# An Antibody Fv Against a DUF6966 Domain Protein

The target is a DUF6966 domain-containing protein from Gammaproteobacteria, and the sequence shown may be one domain of it. The binder is an antibody Fv, with one heavy and one light variable domain. Residues are numbered sequentially along each chain.

Target sequence: MILNDEISALNCILIKYREKKYKLPTVHDGNDATRVLQKFAGMGSINDLYICKSNGHNIEKSDELSVNGDFRNHLENIRQACATLSSKS

Starting binder, heavy then light: VH: QVQLQQSGGGLVQPGGSMKIFCAASGFNFDLYWLDWVRQSPEKGLEWVAEIDTDPYNPETYYAESVKGRFTITRDDSKSRMSLQMNSLRAEDTGIYYCSGSLPGIEYWGQGTTVTVSS VL: DIQLTQTPLSLPVSLGDQASISCRSSQSLLGNNNPNNFHWYLQKPGQSPKLLIYKVSNRYSGVPDRFSGSGSGTDFTLKISSVEAEDLGVYFCSQDYEETTFGGGTKLEIK

In silico complex, binder last:
Amino acid sequence: MILNDEISALNCILIKYREKKYKLPTVHDGNDATRVLQKFAGMGSINDLYICKSNGHNIEKSDELSVNGDFRNHLENIRQACATLSSKS
Amino acid sequence: QVQLQQSGGGLVQPGGSMKIFCAASGFNFDLYWLDWVRQSPEKGLEWVAEIDTDPYNPETYYAESVKGRFTITRDDSKSRMSLQMNSLRAEDTGIYYCSGSLPGIEYWGQGTTVTVSS
Amino acid sequence: DIQLTQTPLSLPVSLGDQASISCRSSQSLLGNNNPNNFHWYLQKPGQSPKLLIYKVSNRYSGVPDRFSGSGSGTDFTLKISSVEAEDLGVYFCSQDYEETTFGGGTKLEIK
């Protein structure tokens, strides 16, 4: 499932930068997709995460743009796929 | 009203086994990482175990002092969590709290006492 | 493991005093996502701990604005601008940058 490949890729970034508490769960159905979408809401959610040295991440400043670009791309792909899957239920 | 209600606990002899439980109401249990934290006069607050939110293959994490002896499980359909404790030692004595975390430990149970003594 | 050292261990105060509690980590938390991984808890007598401040400086819901948190790197501080009787108890710092660890506690008590 392409959605779970995106989740795995996002989670690898999170593990690399010691943000494991933001890891997203496996999605098999619309209920799972709804659970993932609920994690995008609220202050301090995964949407507020920016991977940078000033936030304590072990990352060179020159890598911040590309790493966060990849992170945001996975996150948006996951959000769109989950929105589609939850609406089909 | 958010509540984490704990049950189980009590007196057990060294080498024995015990299972303690945590049940939640008033919040979405399945969105939270779940933890067990224990408290003793000698060691203060000590993290024990943690389980992530994956409904199919959750990852579990254990403090080195309990690894191989304790097993954390969750059942999100029943809003329950348990800790199976085997090969108990005197140093496992303490008050055990279940907890739910996202930005630090947001919710704590009332605590249940486990006493490991001859 | 990251060790957290709180000072003082006991802080006797009069009501209305300002109080300041320090927590120092054995490793810098800035290298991997701090302040997001440092928190303060209050345990009142006979109760379980309760979240007070999360992510260094954010007051949890229902926490009065006389509480403030600050710090970075290895040094973190909790301040109470004017101590009230309901503030008495044991304060714990914690980090979850690595495996969660807690400070040894600071008992805030009346002189």

The site combines helical residues, including Lys20, Lys21, Tyr22, Asp32, Arg35, Gln38 and Lys39, with loop residues such as Arg18, Glu19, Lys23, Pro25, Thr26, His28 and Gly56. It is rich in positive charge. In the starting model, heavy Asp30, Glu50, Asp52 and Glu59 and light Glu98 all form salt bridges with it.

Every structure and every binding outcome here is computed, not measured. Each mutant is compared with the running best, which changes only when a mutant is predicted to bind better.

## 1. Light Glu98Tyr

**Problem.** Light Glu98, in CDR-L3, packs against target Arg18 and forms a salt bridge with it. How does light Glu98Tyr look for binding?

**Solution.** Unremarkable, with predicted binding unchanged; the running best stays as it was. Tyr98 still packs against Arg18 but has no charge to pair with it. Light Asn34 gains a hydrogen bond to target Glu19, while heavy Trp33 loses one to the backbone of Lys21. The retained packing possibly offsets the lost salt bridge.

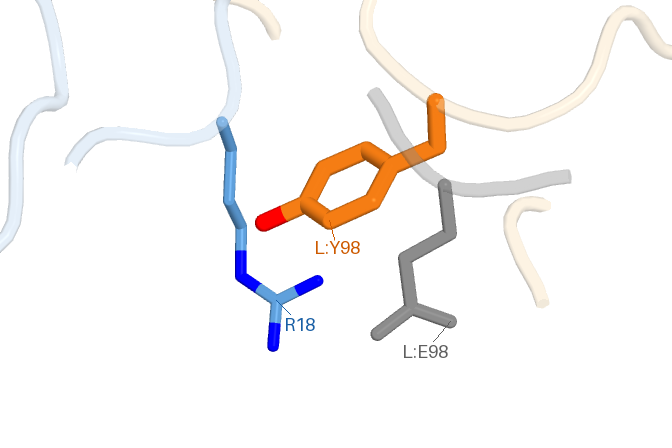
Light Glu98Tyr beside target Arg18, with the old side chain in gray, the new one in orange and the target in blue. In every panel, a dashed line is a polar contact in that particular model; a bond that most other predictions lack is treated as absent in the text.

## 2. Light Tyr97Asp

**Problem.** Light Tyr97, the neighbor in CDR-L3, also packs against Arg18. Report the expected binding outcome of light Tyr97Asp relative to the running best.

**Solution.** Likely improved, so Asp97 is carried forward. It forms a salt bridge with Arg18, and a negative side chain plausibly suits this positive residue better than an aromatic one. Elsewhere, heavy Pro103 now packs on target Tyr22, and heavy Tyr61 loses its hydrogen bond to Lys23.

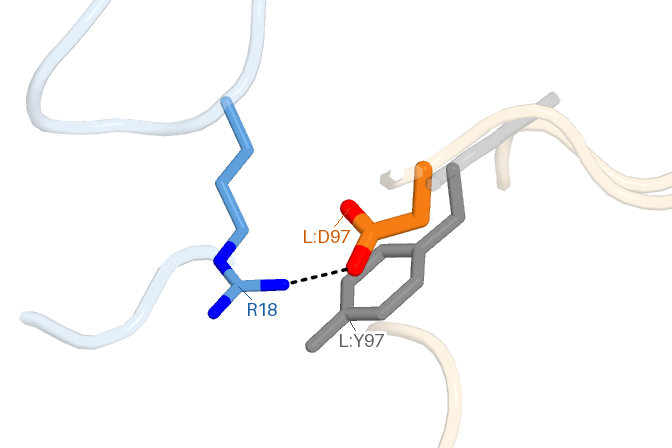
Light Tyr97Asp beside target Arg18.

## 3. Heavy Asp30Glu

**Problem.** Heavy Asp30, in CDR-H1, packs against target Arg35 and forms a salt bridge with it. Is the heavy Asp30Glu variant predicted to strengthen or weaken binding to the target?

**Solution.** Predicted to weaken it; Asp30 stays. Glu30 keeps the negative charge on a longer side chain, yet the model shows only packing against Arg35, with no salt bridge. That loss accompanies the weaker prediction, but the contacts alone don't prove it is the cause.

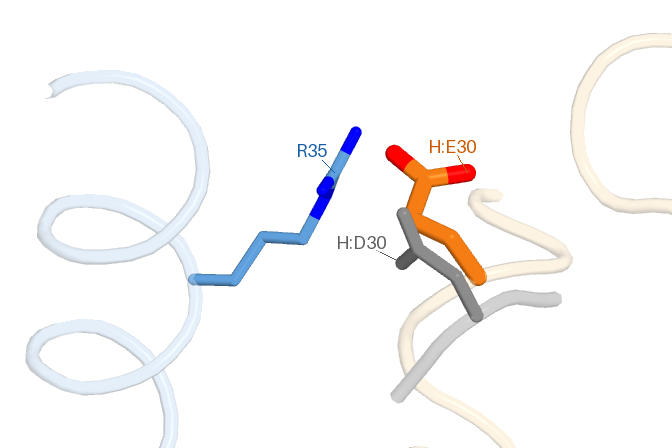
Heavy Asp30Glu beside target Arg35.

## 4. Heavy Asp30Tyr + light Asp97Tyr

**Problem.** Heavy Asp30 pairs with Arg35, and light Asp97 pairs with Arg18. We are trying to decide which designs to keep, so should the heavy Asp30Tyr + light Asp97Tyr mutant bind the target worse than the running best?

**Solution.** Yes, it is expected to bind worse, and neither substitution is kept. Heavy Tyr30 packs on Arg35 and hydrogen-bonds to Gln38; light Tyr97 packs on and hydrogen-bonds to Arg18. Heavy Trp33 also packs on Lys23. Both salt bridges are gone. The light substitution reverses the one that helped in the second mutant, so it probably contributes, but the share due to Tyr30 is unresolved.

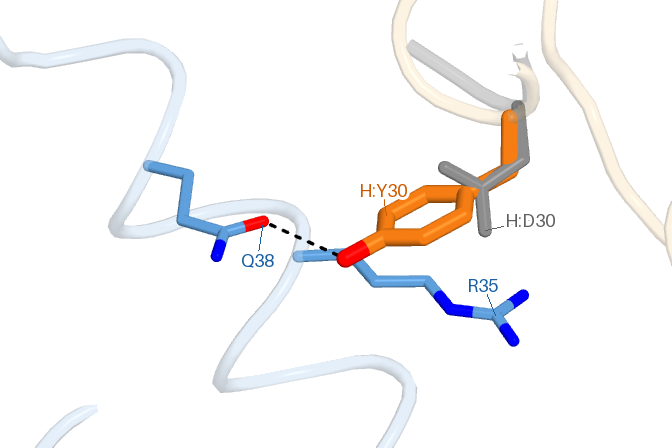
Heavy Asp30Tyr beside target Arg35 and Gln38.

## 5. Heavy Asp30Gln + heavy Ser101Met

**Problem.** Heavy Asp30 has its salt bridge with Arg35, and heavy Ser101, in CDR-H3, hydrogen-bonds to Lys21. Could heavy Asp30Gln + heavy Ser101Met weaken the interaction with the target?

**Solution.** Unlikely; predicted binding stays similar, and the running best is unchanged. Gln30 packs on Arg35 without a salt bridge, and Met101 packs on Lys21 instead of hydrogen-bonding. Light Asn36 gains a hydrogen bond to the backbone of Asn55. These gains and losses may balance, though the pair doesn't show what each substitution does alone.

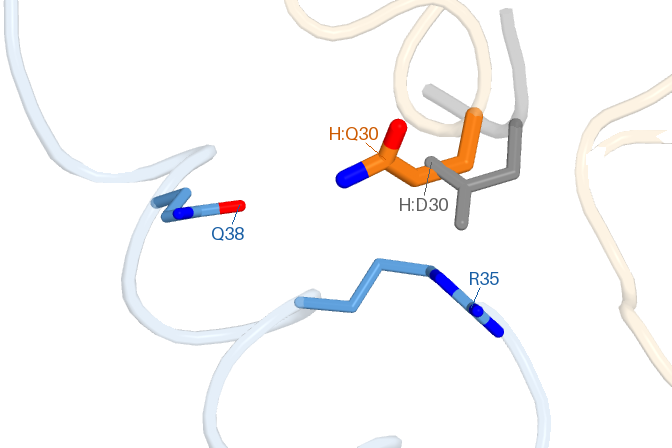
Heavy Asp30Gln beside target Arg35 and Gln38.

## 6. Heavy Tyr56Gln + light Asp96Pro

**Problem.** Heavy Tyr56, in CDR-H2, packs on Thr26, His28 and Asp32 and hydrogen-bonds to Asp32. Light Asp96, in CDR-L3, has no steady target contact. Does heavy Tyr56Gln + light Asp96Pro bring about stronger binding than that of the running best?

**Solution.** No, predicted binding weakens greatly, and neither substitution is kept. The model can't place either new side chain reliably, so there are no new contacts to interpret. Losing the aromatic ring of Tyr56 may matter, but the two effects can't be separated.

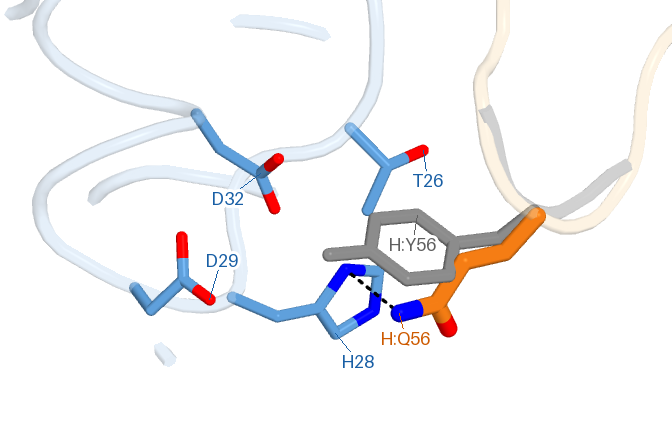
Heavy Tyr56Gln beside target Thr26, His28, Asp29 and Asp32.

## 7. Light Thr100Tyr

**Problem.** Light Thr100, in CDR-L3, makes no steady contact with the target. How does light Thr100Tyr look for binding?

**Solution.** Poor; predicted binding deteriorates, and Thr100 stays. Tyr100 only grazes Lys21. A likely reading is that the substitution adds aromatic bulk without a firm contact to pay for it.

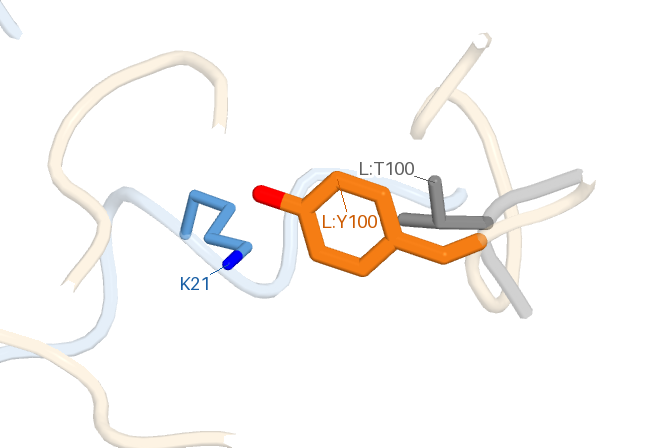
Light Thr100Tyr beside target Lys21.

## 8. Heavy Pro103Tyr

**Problem.** Heavy Pro103, in CDR-H3, packs on target Tyr22. Report the expected binding outcome of heavy Pro103Tyr relative to the running best.

**Solution.** Likely impaired, so Pro103 stays. The modelled pose shifts, and Tyr103 makes only slight contact with Met43, Gly44 and Ser45. Heavy Tyr61 regains a hydrogen bond to Lys23, and light Leu30 packs on Glu19 and His57. Against that, heavy Leu31 stops packing on Lys39 and heavy Ser101 loses its hydrogen bond to Lys21. The larger side chain probably doesn't fit the original arrangement.

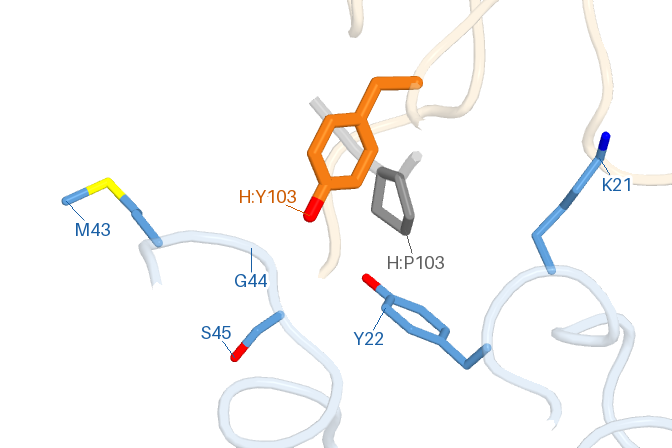
Heavy Pro103Tyr beside target Lys21, Tyr22, Met43, Gly44 and Ser45.

## 9. Heavy Pro55Thr + heavy Tyr56Met

**Problem.** In CDR-H2, heavy Pro55 lightly touches Pro25, Thr26, Asp32 and Arg35, while heavy Tyr56 packs on Thr26, His28 and Asp32 and hydrogen-bonds to Asp32. Is the heavy Pro55Thr + heavy Tyr56Met variant predicted to strengthen or weaken binding to the target?

**Solution.** Predicted to weaken it; both original residues stay. Thr55 packs on Arg35, but Met56 packs only on His28. Light Asn36 gains a hydrogen bond to the backbone of Asn55. Methionine can't replace the tyrosine's hydrogen bond to Asp32, a plausible cost, although the pair leaves the blame undivided.

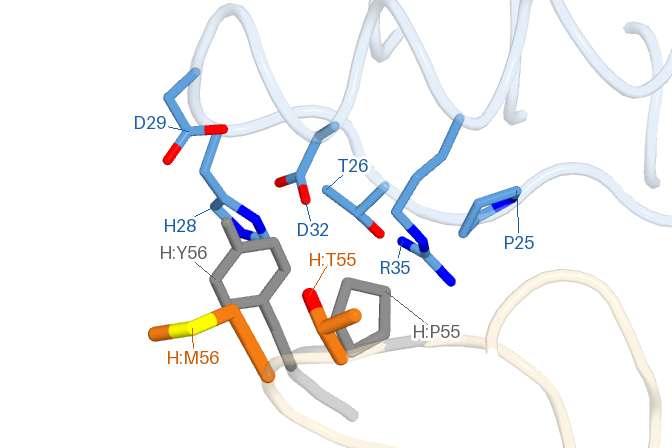
Heavy Tyr56Met and Pro55Thr beside target Pro25, Thr26, His28, Asp29, Asp32 and Arg35.

## 10. Heavy Leu31Met + heavy Thr53Asn

**Problem.** Heavy Leu31, in CDR-H1, packs on Arg35, Gln38 and Lys39, and its backbone hydrogen-bonds to Lys39. Heavy Thr53, in CDR-H2, lightly touches Lys23, Pro25 and Lys39. Should the heavy Leu31Met + heavy Thr53Asn mutant bind the target worse than the running best?

**Solution.** Yes, worse binding is predicted, and neither substitution is kept. Met31 keeps the backbone hydrogen bond but no longer packs on Arg35; Asn53 touches only Pro25 and Lys39, lightly. Elsewhere there are gains: light Asn36 bonds to the backbone of Asn55, light Tyr54 packs on Met43, and light Asp96 forms a salt bridge with Lys21. The contacts don't clearly explain the result.

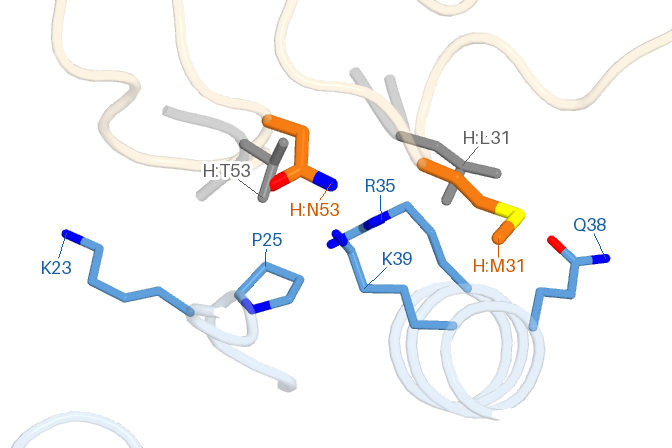
Heavy Leu31Met and Thr53Asn beside target Lys23, Pro25, Arg35, Gln38 and Lys39.

## 11. Heavy Glu50Ser

**Problem.** Heavy Glu50, in CDR-H2, forms salt bridges with Lys20 and Lys21. Could heavy Glu50Ser weaken the interaction with the target?

**Solution.** Yes, it likely weakens it, so Glu50 stays. Ser50 has no steady target contact. Heavy Tyr61 packs on Lys20, but heavy Leu31 stops packing on Lys39. Removing a negative charge that faces two lysines is the likely reason.

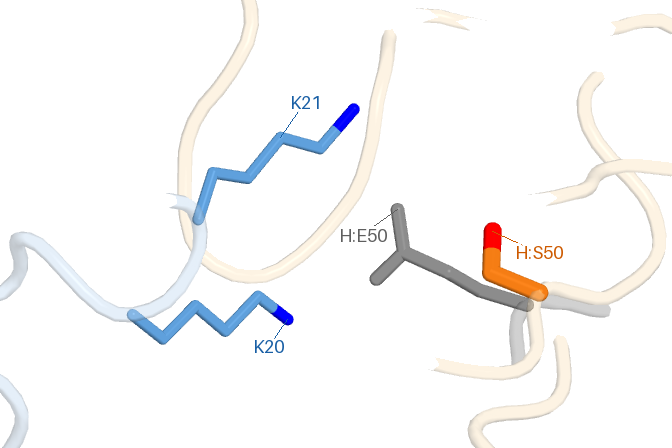
Heavy Glu50Ser beside target Lys20 and Lys21.

## 12. Heavy Asp30Ser + heavy Ile105Met

**Problem.** Heavy Asp30 packs on and forms a salt bridge with Arg35; heavy Ile105, in CDR-H3, has no steady target contact. Does heavy Asp30Ser + heavy Ile105Met bring about stronger binding than that of the running best?

**Solution.** Yes, stronger binding is predicted, and both substitutions are carried forward. Ser30 only skims Arg35, and Met105 still has no steady target contact. Light Asn36 gains a hydrogen bond to the backbone of Asn55. The listed contacts don't explain the improvement or show which substitution drives it, but the Asp30 salt bridge is evidently dispensable in this pairing.

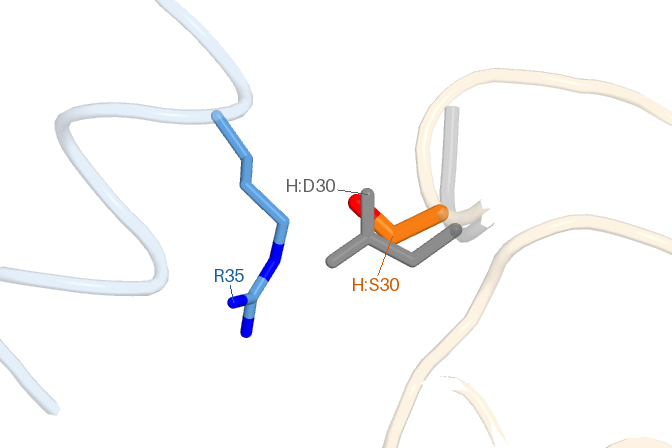
Heavy Asp30Ser beside target Arg35.

## 13. Heavy Gly104Val + light Leu30Glu

**Problem.** Neither heavy Gly104, in CDR-H3, nor light Leu30, in CDR-L1, has a steady target contact. How does heavy Gly104Val + light Leu30Glu look for binding?

**Solution.** Poor; predicted binding deteriorates greatly, and neither substitution is kept. Val104 still makes no steady contact, and light Glu30 just reaches Lys53 and Gly56. Light Asn37 gains a hydrogen bond to Glu19. The contacts don't account for so large a drop.

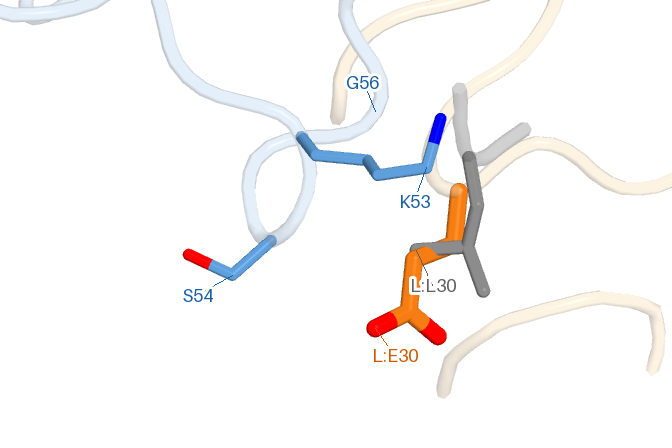
Light Leu30Glu beside target Lys53, Ser54 and Gly56, with the old binder laid onto the new pose.

## 14. Light Leu30Glu + light Phe38Leu

**Problem.** Light Leu30 and light Phe38, both in CDR-L1, have no steady target contact. Report the expected binding outcome of light Leu30Glu + light Phe38Leu relative to the running best.

**Solution.** Likely impaired, so both original residues stay. Neither Glu30 nor Leu38 gains a steady target contact. The interface offers no direct explanation, and the two substitutions can't be separated.

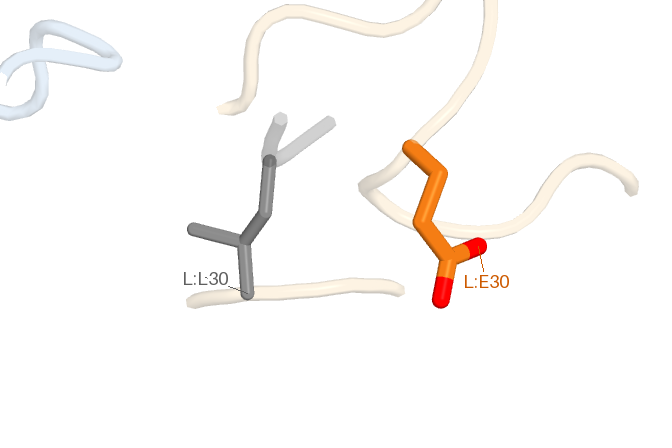
Light Leu30Glu, with the old binder laid onto the new pose and no target residue close enough to be drawn.

## 15. Heavy Pro103Leu

**Problem.** Heavy Pro103 now packs on both Lys21 and Tyr22. Is the heavy Pro103Leu variant predicted to strengthen or weaken binding to the target?

**Solution.** Predicted to weaken it greatly; Pro103 stays. The pose shifts again, leaving Leu103 with slight contact to Met43. Heavy Asp52 pairs with Lys23, and heavy Tyr61 reaches Lys20 and Lys23. However, heavy Leu31 loses its packing on Lys39, heavy Asp35 its salt bridge with Lys21, and heavy Ser101 its hydrogen bond to Lys21. As with tyrosine, the new side chain probably disturbs the arrangement around Pro103.

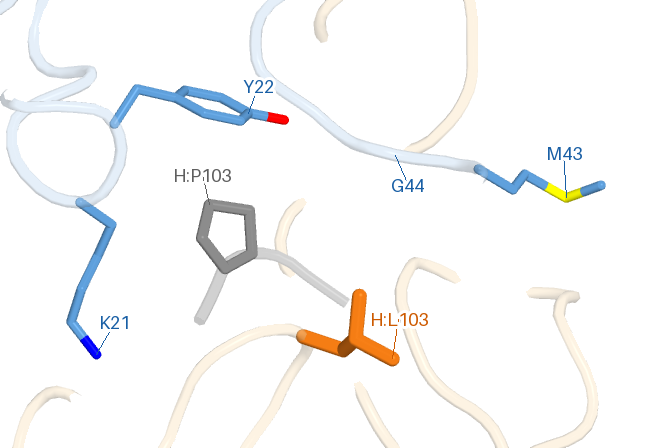
Heavy Pro103Leu beside target Lys21, Tyr22, Met43 and Gly44.

## 16. Heavy Thr53Asp + light Asn33Val

**Problem.** Heavy Thr53 lightly touches Lys23, Pro25 and Lys39; light Asn33, in CDR-L1, lightly touches Arg18 and Gly56. Should the heavy Thr53Asp + light Asn33Val mutant bind the target worse than the running best?

**Solution.** No, it is expected to bind better, and both substitutions are carried forward. Asp53 packs on Pro25 and forms a salt bridge with Lys39, while Val33 keeps the same light contacts as Asn33. Heavy Leu31 loses its packing on Lys39, and heavy Asp35 and Ser101 lose their contacts with Lys21. The new charge pairing is a plausible source of the gain, though the pair was not split.

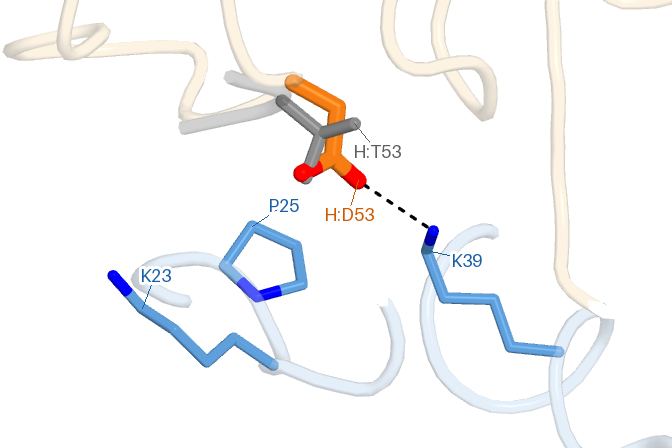
Heavy Thr53Asp beside target Lys23, Pro25 and Lys39.

## The final design

The last mutant is the overall best, and its predicted binding is far better than the starting design's. It carries heavy Asp30Ser, Thr53Asp and Ile105Met, and light Asn33Val and Tyr97Asp.

Final binder, heavy then light: VH: QVQLQQSGGGLVQPGGSMKIFCAASGFNFSLYWLDWVRQSPEKGLEWVAEIDDDPYNPETYYAESVKGRFTITRDDSKSRMSLQMNSLRAEDTGIYYCSGSLPGMEYWGQGTTVTVSS VL: DIQLTQTPLSLPVSLGDQASISCRSSQSLLGNVNPNNFHWYLQKPGQSPKLLIYKVSNRYSGVPDRFSGSGSGTDFTLKISSVEAEDLGVYFCSQDDEETTFGGGTKLEIK

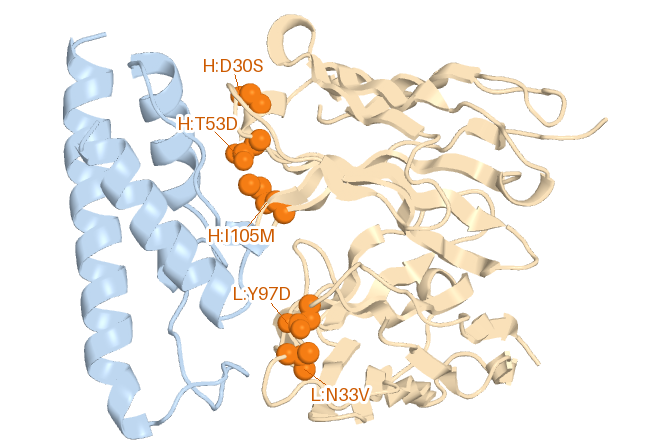
The whole final complex, with the target in pale blue, the binder in pale orange and the side chains that differ from the start as orange spheres.

## What this target wants from a binder

The predictions favor negative side chains placed against the target's lysines and arginines. The clearest cases are heavy Glu50, facing Lys20 and Lys21, and light Asp97, facing Arg18, since each was tested by a single substitution. Heavy Asp53, facing Lys39, fits the pattern but arrived together with light Asn33Val.

Charge is not a universal rule. At heavy position 30, glutamate is predicted to be worse than aspartate, while serine appears in an improved pair and glutamine in a neutral one. At light position 98, tyrosine is predicted to do about as well as glutamate.

Shape matters too. The predictions favor keeping proline at heavy position 103, where both tyrosine and leucine shift the pose and weaken binding. They also favor tyrosine at heavy position 56, which packs on Thr26, His28 and Asp32 and hydrogen-bonds to Asp32; both replacements lost ground, though each came with a partner.

What to avoid is bulk without firm contact, as with tyrosine at light position 100. Glutamate at light position 30 also deserves caution: both pairs containing it are predicted to be worse, but it was never tested alone.